Q: The target is a putative metal-sulfur cluster biosynthetic enzyme from an unclassified Rhizobium.

Target sequence: MCGPSLTRDAVLDALREIEDPEVATSIVDLGLIYDISISEDGFVIVEMTTTTRFCPASGFLTEAVKIRLEALEQVSKAQVRLVYDPPWSPDMAQLFSF

Starting binder: SRRREVLRALRRLRAAMRRMSFEEFKRRIKRTYERYAADARPEDQEAVRERLKQAMFAQFIGDFAKAERELELTIRRVEQ

Here is the predicted structure of the unmutated complex.
């Protein structure tokens, strides 16, 4: 009946395949995922941002995240919230860190 | 002087970034920053580091006009 518990790392791994279309880089690797909340009944809330505040791809990204998460067996429902505080910066991506 | 060496490195990066791989650009940015930061005040360190990260991001996505602008502003700050 019950499979393994859904973890924050498992959610991040599932989301890693989604790329920001303007940067062509995983949204996870860009640091666009700010928070993940997983409830006992499989409700997942993701807080995420975009590389710019008025990104025309924001609807595509939030929908892609929701669809990907709801494809997971342990997820009953996913909600994606766009947040812009703090604003994204290259510091949030390992690729641009030094 | 160290300041002169940093400025020369920044100007070379500005001139060459269009023909440079991201890996090479990042490597040179990091080395140049380390030389700058050794004698810089913390607030100047942070400001320059932030601007260089913006230059790296811009070069990575092919926005060379932005990368050039970020390097130019960095040069102006180091000159102060």
């Amino acid at each position: 009946m019950c499979g393994p518990s859904l973890t924050r790392d498992a959610v991040l791994d599932a989301l890693r395949e989604i790329e920001d279309p303007e940067v062509a880089t995983s949204i996870v690797d860009l640091g666009l995922i700010y928070d993940i909340s997983i409830s006992e009944d499989g409700f997942v809330i993701v807080e995420m941002t975009t590389t710019t505040r008025f990104c025309p791809a924001s609807g595509f990204l939030t929908e892609a995240v929701k669809i990907r998460l709801e494809a997971l067996e342990q997820v009953s429902k996913a909600q994606v919230r766009l947040v812009y505080d703090p604003p994204w910066s290259p510091d949030m991506a390992q690729l641009f860190s030094f | 002087s160290r300041r002169r060496e940093v400025l020369r490195a920044l100007r070379r990066l500005r001139a060459a970034m269009r023909r440079m791989s991201f890996e090479e650009f990042k490597r040179r940015i990091k080395r140049t920053y380390e030389r700058y930061a050794a004698d810089a005040r913390p607030e100047d360190q942070e400001a320059v580091r932030e601007r260089l990260k913006q230059a790296m991001f811009a070069q990575f996505i092919g926005d060379f006009a932005k990368a050039e602008r970020e390097l130019e502003l960095t040069i102006r700050r180091v000159e102060q």

A: Every structure and binding outcome here is a computed prediction, not a measurement.

Q: In the first round, is Y33F+F57H in the binder harmful or helpful?

A: Very harmful, according to the prediction. In the starting design, Y33 on helix 2 touches the target's F98, while F57 on helix 3 sits against the target's V23, W88, P90 and F96. The variant cannot be placed reliably on the target. A polar histidine seems a poor match for that hydrophobic cluster, though Y33 also loses its hydroxyl, so the blame is uncertain.

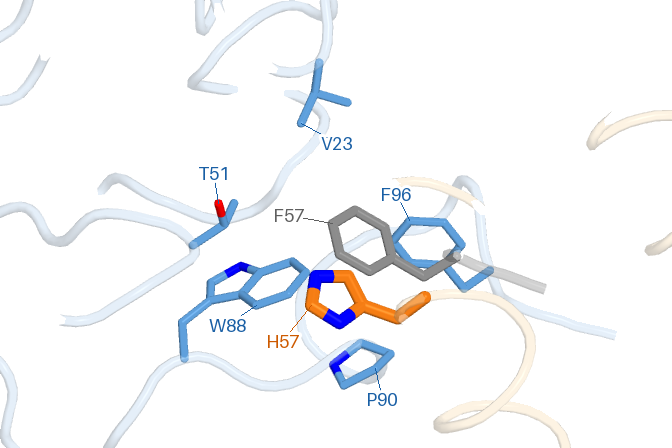
F57H near the target's V23, W88, P90 and F96, with the old side chain in gray, the new one in orange and target residues in blue. In every panel, a dashed line is a polar contact in that particular model; some don't hold up in repeat predictions, and the text doesn't count them.

Q: Suppose someone swapped in F57V alone. Would that be an upgrade for binding?

A: No, a steep predicted downgrade, again without a trustworthy pose. Valine is hydrophobic but probably too short to span the target residues that the phenyl ring reaches. The starting sequence remains the working design.

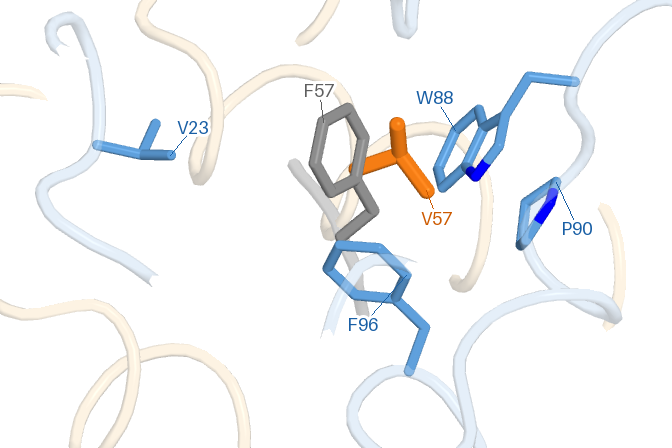
F57V beside the target's V23, W88, P90 and F96.

Q: Should I prioritize K26Y+F60N when choosing which binders to make?

A: No, predicted binding falls sharply. The binder's K26 ordinarily hydrogen-bonds to the target backbone at L95 and S97, and its F60 rests against the target's V23, L95 and F96. No dependable complex emerges after the swap. Replacing the flexible lysine could explain that, as could putting a small polar amide on a nonpolar patch.

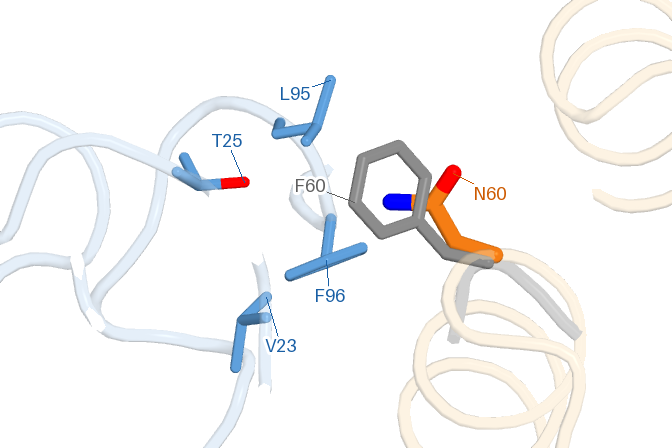
F60N, with the variant laid onto the earlier pose, near the target's V23, L95 and F96.

Q: Suppose Y33W+R49Y were present. Would this become a poorer binder?

A: Yes, a poorer one in the model. Both binder positions touch the target's F98 before and after, and Y49 even adds a hydrogen bond to its backbone. Meanwhile the binder's K53 shifts from F98 toward the target's P90 and F96. These contacts do not clearly explain the decline, and the pair is dropped.

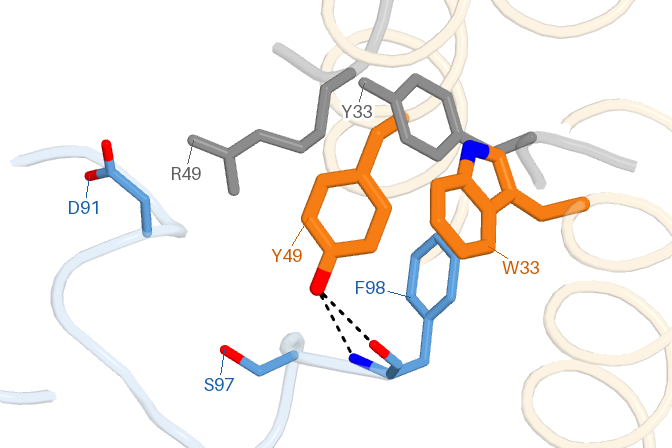
R49Y and Y33W around the target's D91, S97 and F98.

Q: Is Q54W an upgrade?

A: Yes, a large predicted upgrade. The glutamine, on helix 3, touches only the target's P90, whereas tryptophan covers W88, S89 and P90. The binder's K53 also picks up P90, and its F57 reaches the target's T51. Aromatic rings stack well against proline, so the broad indole probably buries surface that glutamine leaves exposed. Q54W joins the working design.

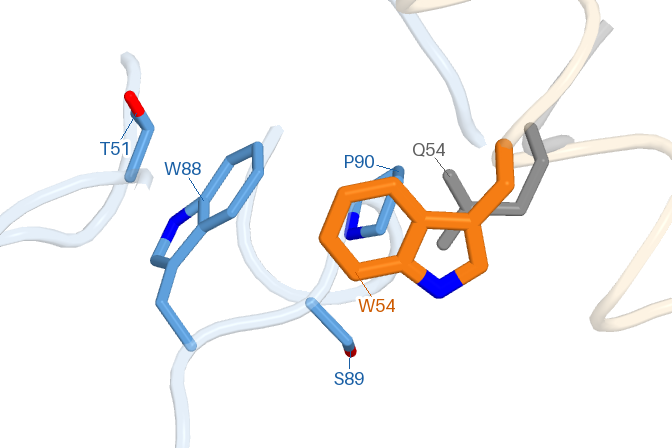
Q54W next to the target's W88, S89 and P90.

Q: With that in place, is K26H+F57V harmful or helpful?

A: Very harmful, apparently, judging by the model. The binder's V57 keeps the target's P90 and F96 but loses V23, T51 and W88. At binder position 26, the hydrogen bond moves from the target's L95 backbone to that of S97. The binder's W54 lets go of S89, while its R49 gains a salt bridge to the target's D91. Given its earlier showing alone, F57V is the likelier culprit.

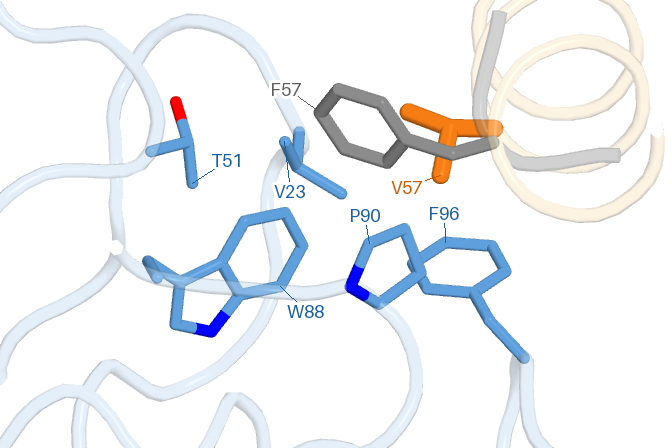
F57V among the target's V23, T51, W88, P90 and F96.

Q: Suppose someone swapped in F60W. Would that improve binding?

A: No, the prediction is more of a wash. Tryptophan keeps the target's L95 and F96, and trades nonpolar contact with V23 for a hydrogen bond to its backbone. The binder's K53 loses the target's P90, and its F57 loses T51. This position seems to accept either large aromatic, and the working design keeps phenylalanine.

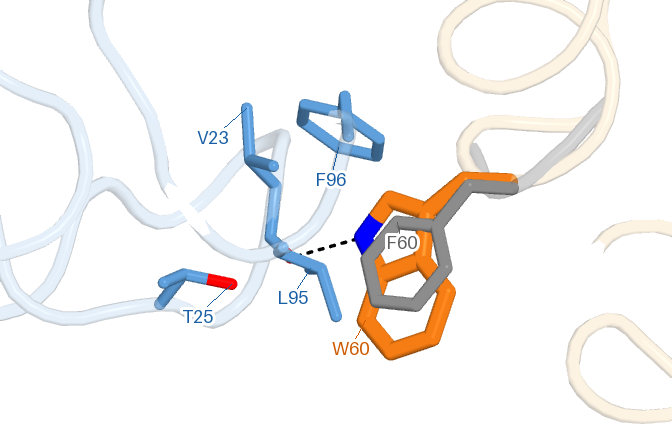
F60W alongside the target's V23, L95 and F96.

Q: Should I prioritize K30Y+F57K?

A: No, expected binding drops a long way. The binder adopts a different pose, with position 30 moving from the target's F98 to F96, where the tyrosine also bonds to the backbone. The binder's K57 leaves the hydrophobic cluster for the target's M92. Burying a charge in that cluster would be costly, which may drive the move, although K30Y could contribute.

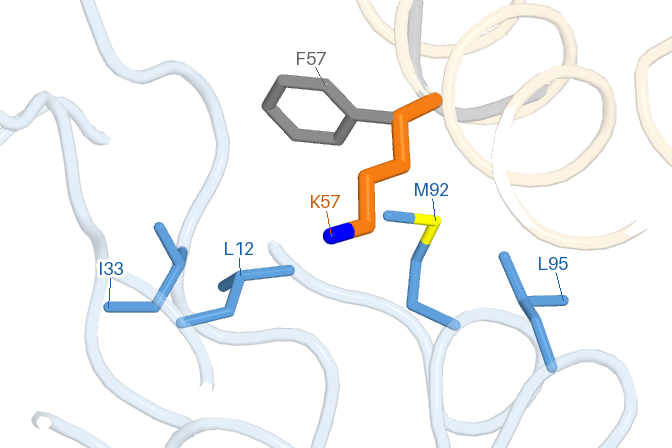
F57K, with the old binder laid onto the new pose, near the target's L12, I33, M92 and L95.

Q: Suppose K53I were present. Would the binder be poorer for it?

A: No, it is predicted to be better. The lysine, on helix 3, touches the target's P90, D91 and F98 and forms a salt bridge with D91. Isoleucine gives up the bridge but keeps all three neighbors and adds F96. The binder's R49 now pairs with D91, and its E50 no longer sits close to that like charge. Position 53 thus seems well served by a compact hydrophobic group while a neighbor handles the charge. The working design now carries K53I+Q54W.

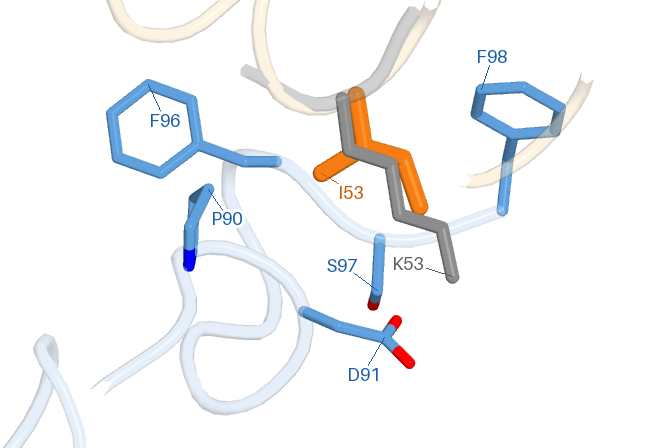
K53I amid the target's P90, D91, F96, S97 and F98.

Q: Is I53M+W54S an upgrade?

A: No, a major downgrade in the prediction. The binder's W54 lies against the target's S89 and P90, but serine only grazes P90. Methionine at binder position 53 trades P90 for the target's S97, and the bridge from the binder's R49 to D91 disappears. Leaving the proline largely uncovered is a plausible cause, consistent with the earlier gain from tryptophan, but this round cannot separate the mutations.

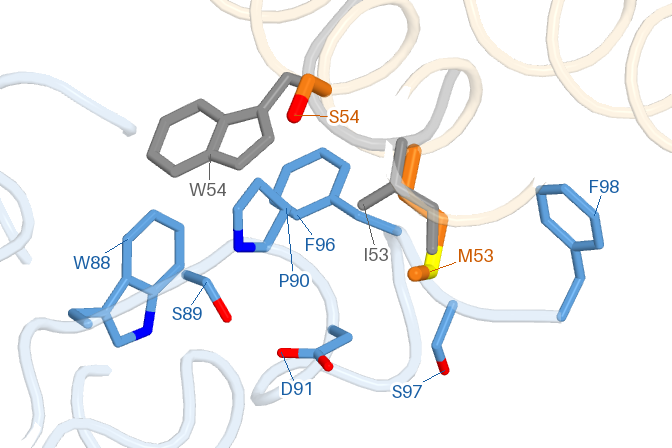
I53M and W54S facing the target's W88, S89, P90, D91, F96 and F98.

Q: Is L52K harmful or helpful?

A: Severely harmful, the model suggests. The binder's L52 on helix 3 contacts the target's F98, and with lysine there the prediction finds no convincing arrangement. A charge may be unwelcome beside that ring, or may disturb the binder's own helix packing.

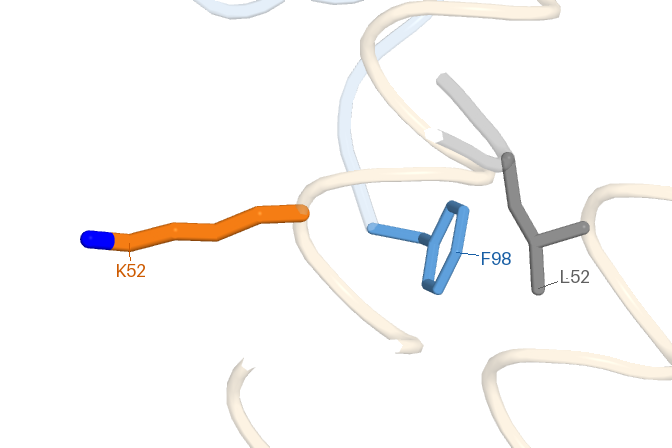
L52K, with the variant laid onto the earlier pose, beside the target's F98.

Q: Suppose someone swapped in F22V. Would binding benefit?

A: No, it is expected to suffer badly. The binder's F22 on helix 2 leans against the target's L95 and F96, while valine makes no lasting contact with the target. As at position 57, a small hydrophobic side chain seems to lack the necessary reach.

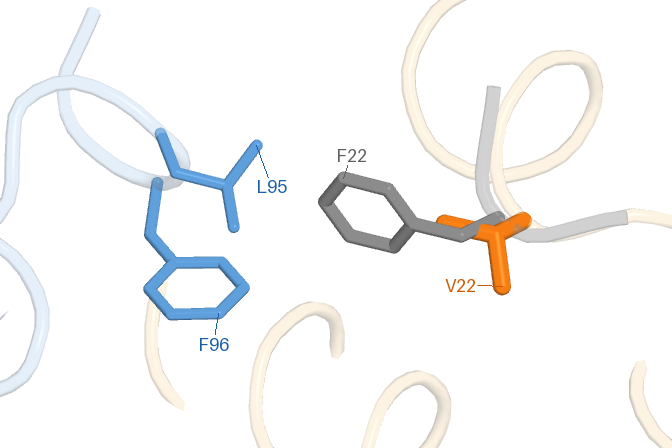
F22V near the target's L95 and F96.

Q: Should I prioritize I53V?

A: There is no particular reason to, as predicted binding is about unchanged. Valine touches the same target residues as isoleucine: P90, D91, F96 and F98. The extra carbon appears dispensable here, and the working design retains I53.

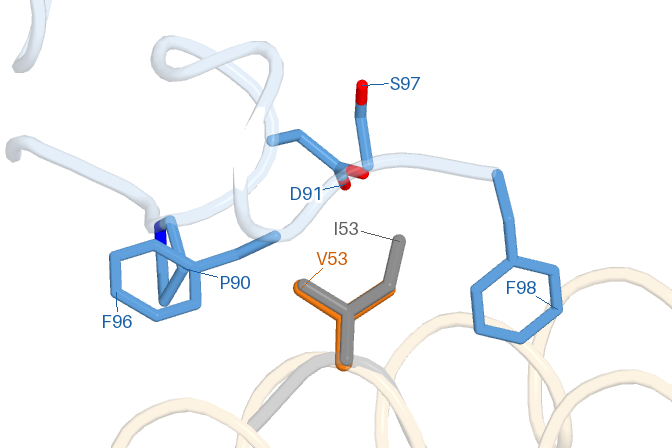
I53V surrounded by the target's P90, D91, F96, S97 and F98.

Q: Suppose Q45A+M56A were present. Would that make a poorer binder?

A: No, a better one, by prediction. Binder position 45 has no consistent target contact either way, and position 56 gives up its contacts with the target's F96 and F98. However, the binder's K26 gains contact with F96 and a hydrogen bond to the backbone of the target's S97, which the binder's I53 now touches too. Removing methionine may let the target's tail settle closer, and alanine favors helices, but neither mutation can be credited alone. Both enter the working design.

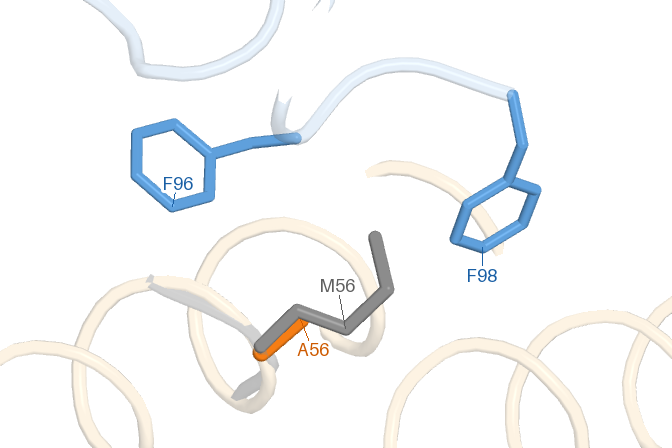
M56A opposite the target's F96 and F98.

Q: Is F57L+I61V an upgrade?

A: No, the computed result is a large downgrade, with a changed pose. Both binder positions leave the target's V23, and position 57 also abandons W88, P90 and F96. They land by the target's Y34, with the valine also touching P86. Shrinking both side chains may loosen the original fit too much, though their separate effects are unknown.

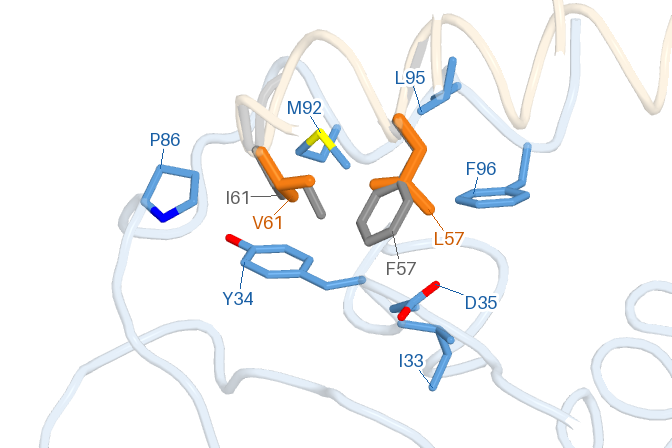
F57L and I61V, with the old binder laid onto the new pose, near the target's Y34, P86, L95 and F96.

Q: Is K30R+R49K harmful or helpful?

A: Harmful in the model, although both swaps preserve charge. Both binder positions still touch the target's F98, and K49 keeps the arginine's hydrogen bond to its backbone. But the salt bridge to the target's D91 is lost, as is the contact between the binder's K26 and the target's F96. Arginine's longer, forked end may be what lets position 49 reach both D91 and F98, though K30R could share the blame.

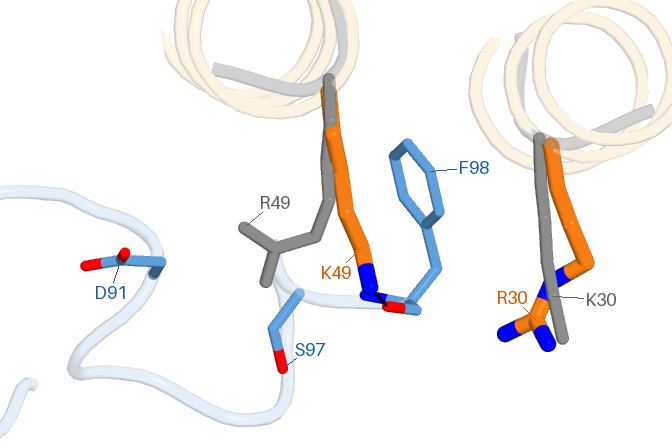
R49K and K30R by the target's D91, S97 and F98.

Q: Which design comes out best overall?

A: The one carrying Q45A+K53I+Q54W+M56A. It has a confidently modeled interface and is predicted to bind far better than the start.

Final binder: SRRREVLRALRRLRAAMRRMSFEEFKRRIKRTYERYAADARPEDAEAVRERLIWAAFAQFIGDFAKAERELELTIRRVEQ

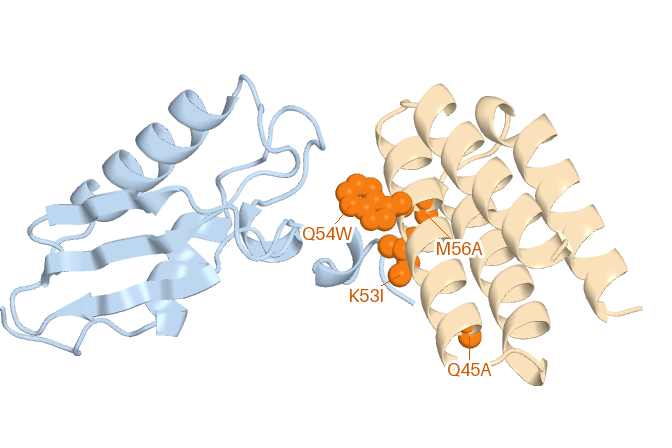
The whole final complex, with the target in pale blue, the binder in pale orange and side chains that differ from the start as orange spheres.

Q: What does this target want from a binder?

A: The predictions favor broad hydrophobic coverage of its V23, its W88 and P90, and its tail around L95, F96 and F98. On the binder, that means phenylalanine at 22 and 57, tryptophan at 54, either of those aromatics at 60, and isoleucine or valine at 53. The binder's I29, K30 and Y33 lie against the target's F98, and its I61 meets V23.

The favored polar contacts come from the binder's K26, bonding to the tail's backbone, and its R49, linking the target's D91 and F98. Alanine at 56 does well, at least alongside alanine at 45.

The predictions argue against shrinking 22 or 57 and against lysine at 52. More tentatively, since those mutations come in pairs, they disfavor polar replacements at 57 or 60, a small residue at 54 and giving up arginine at 49.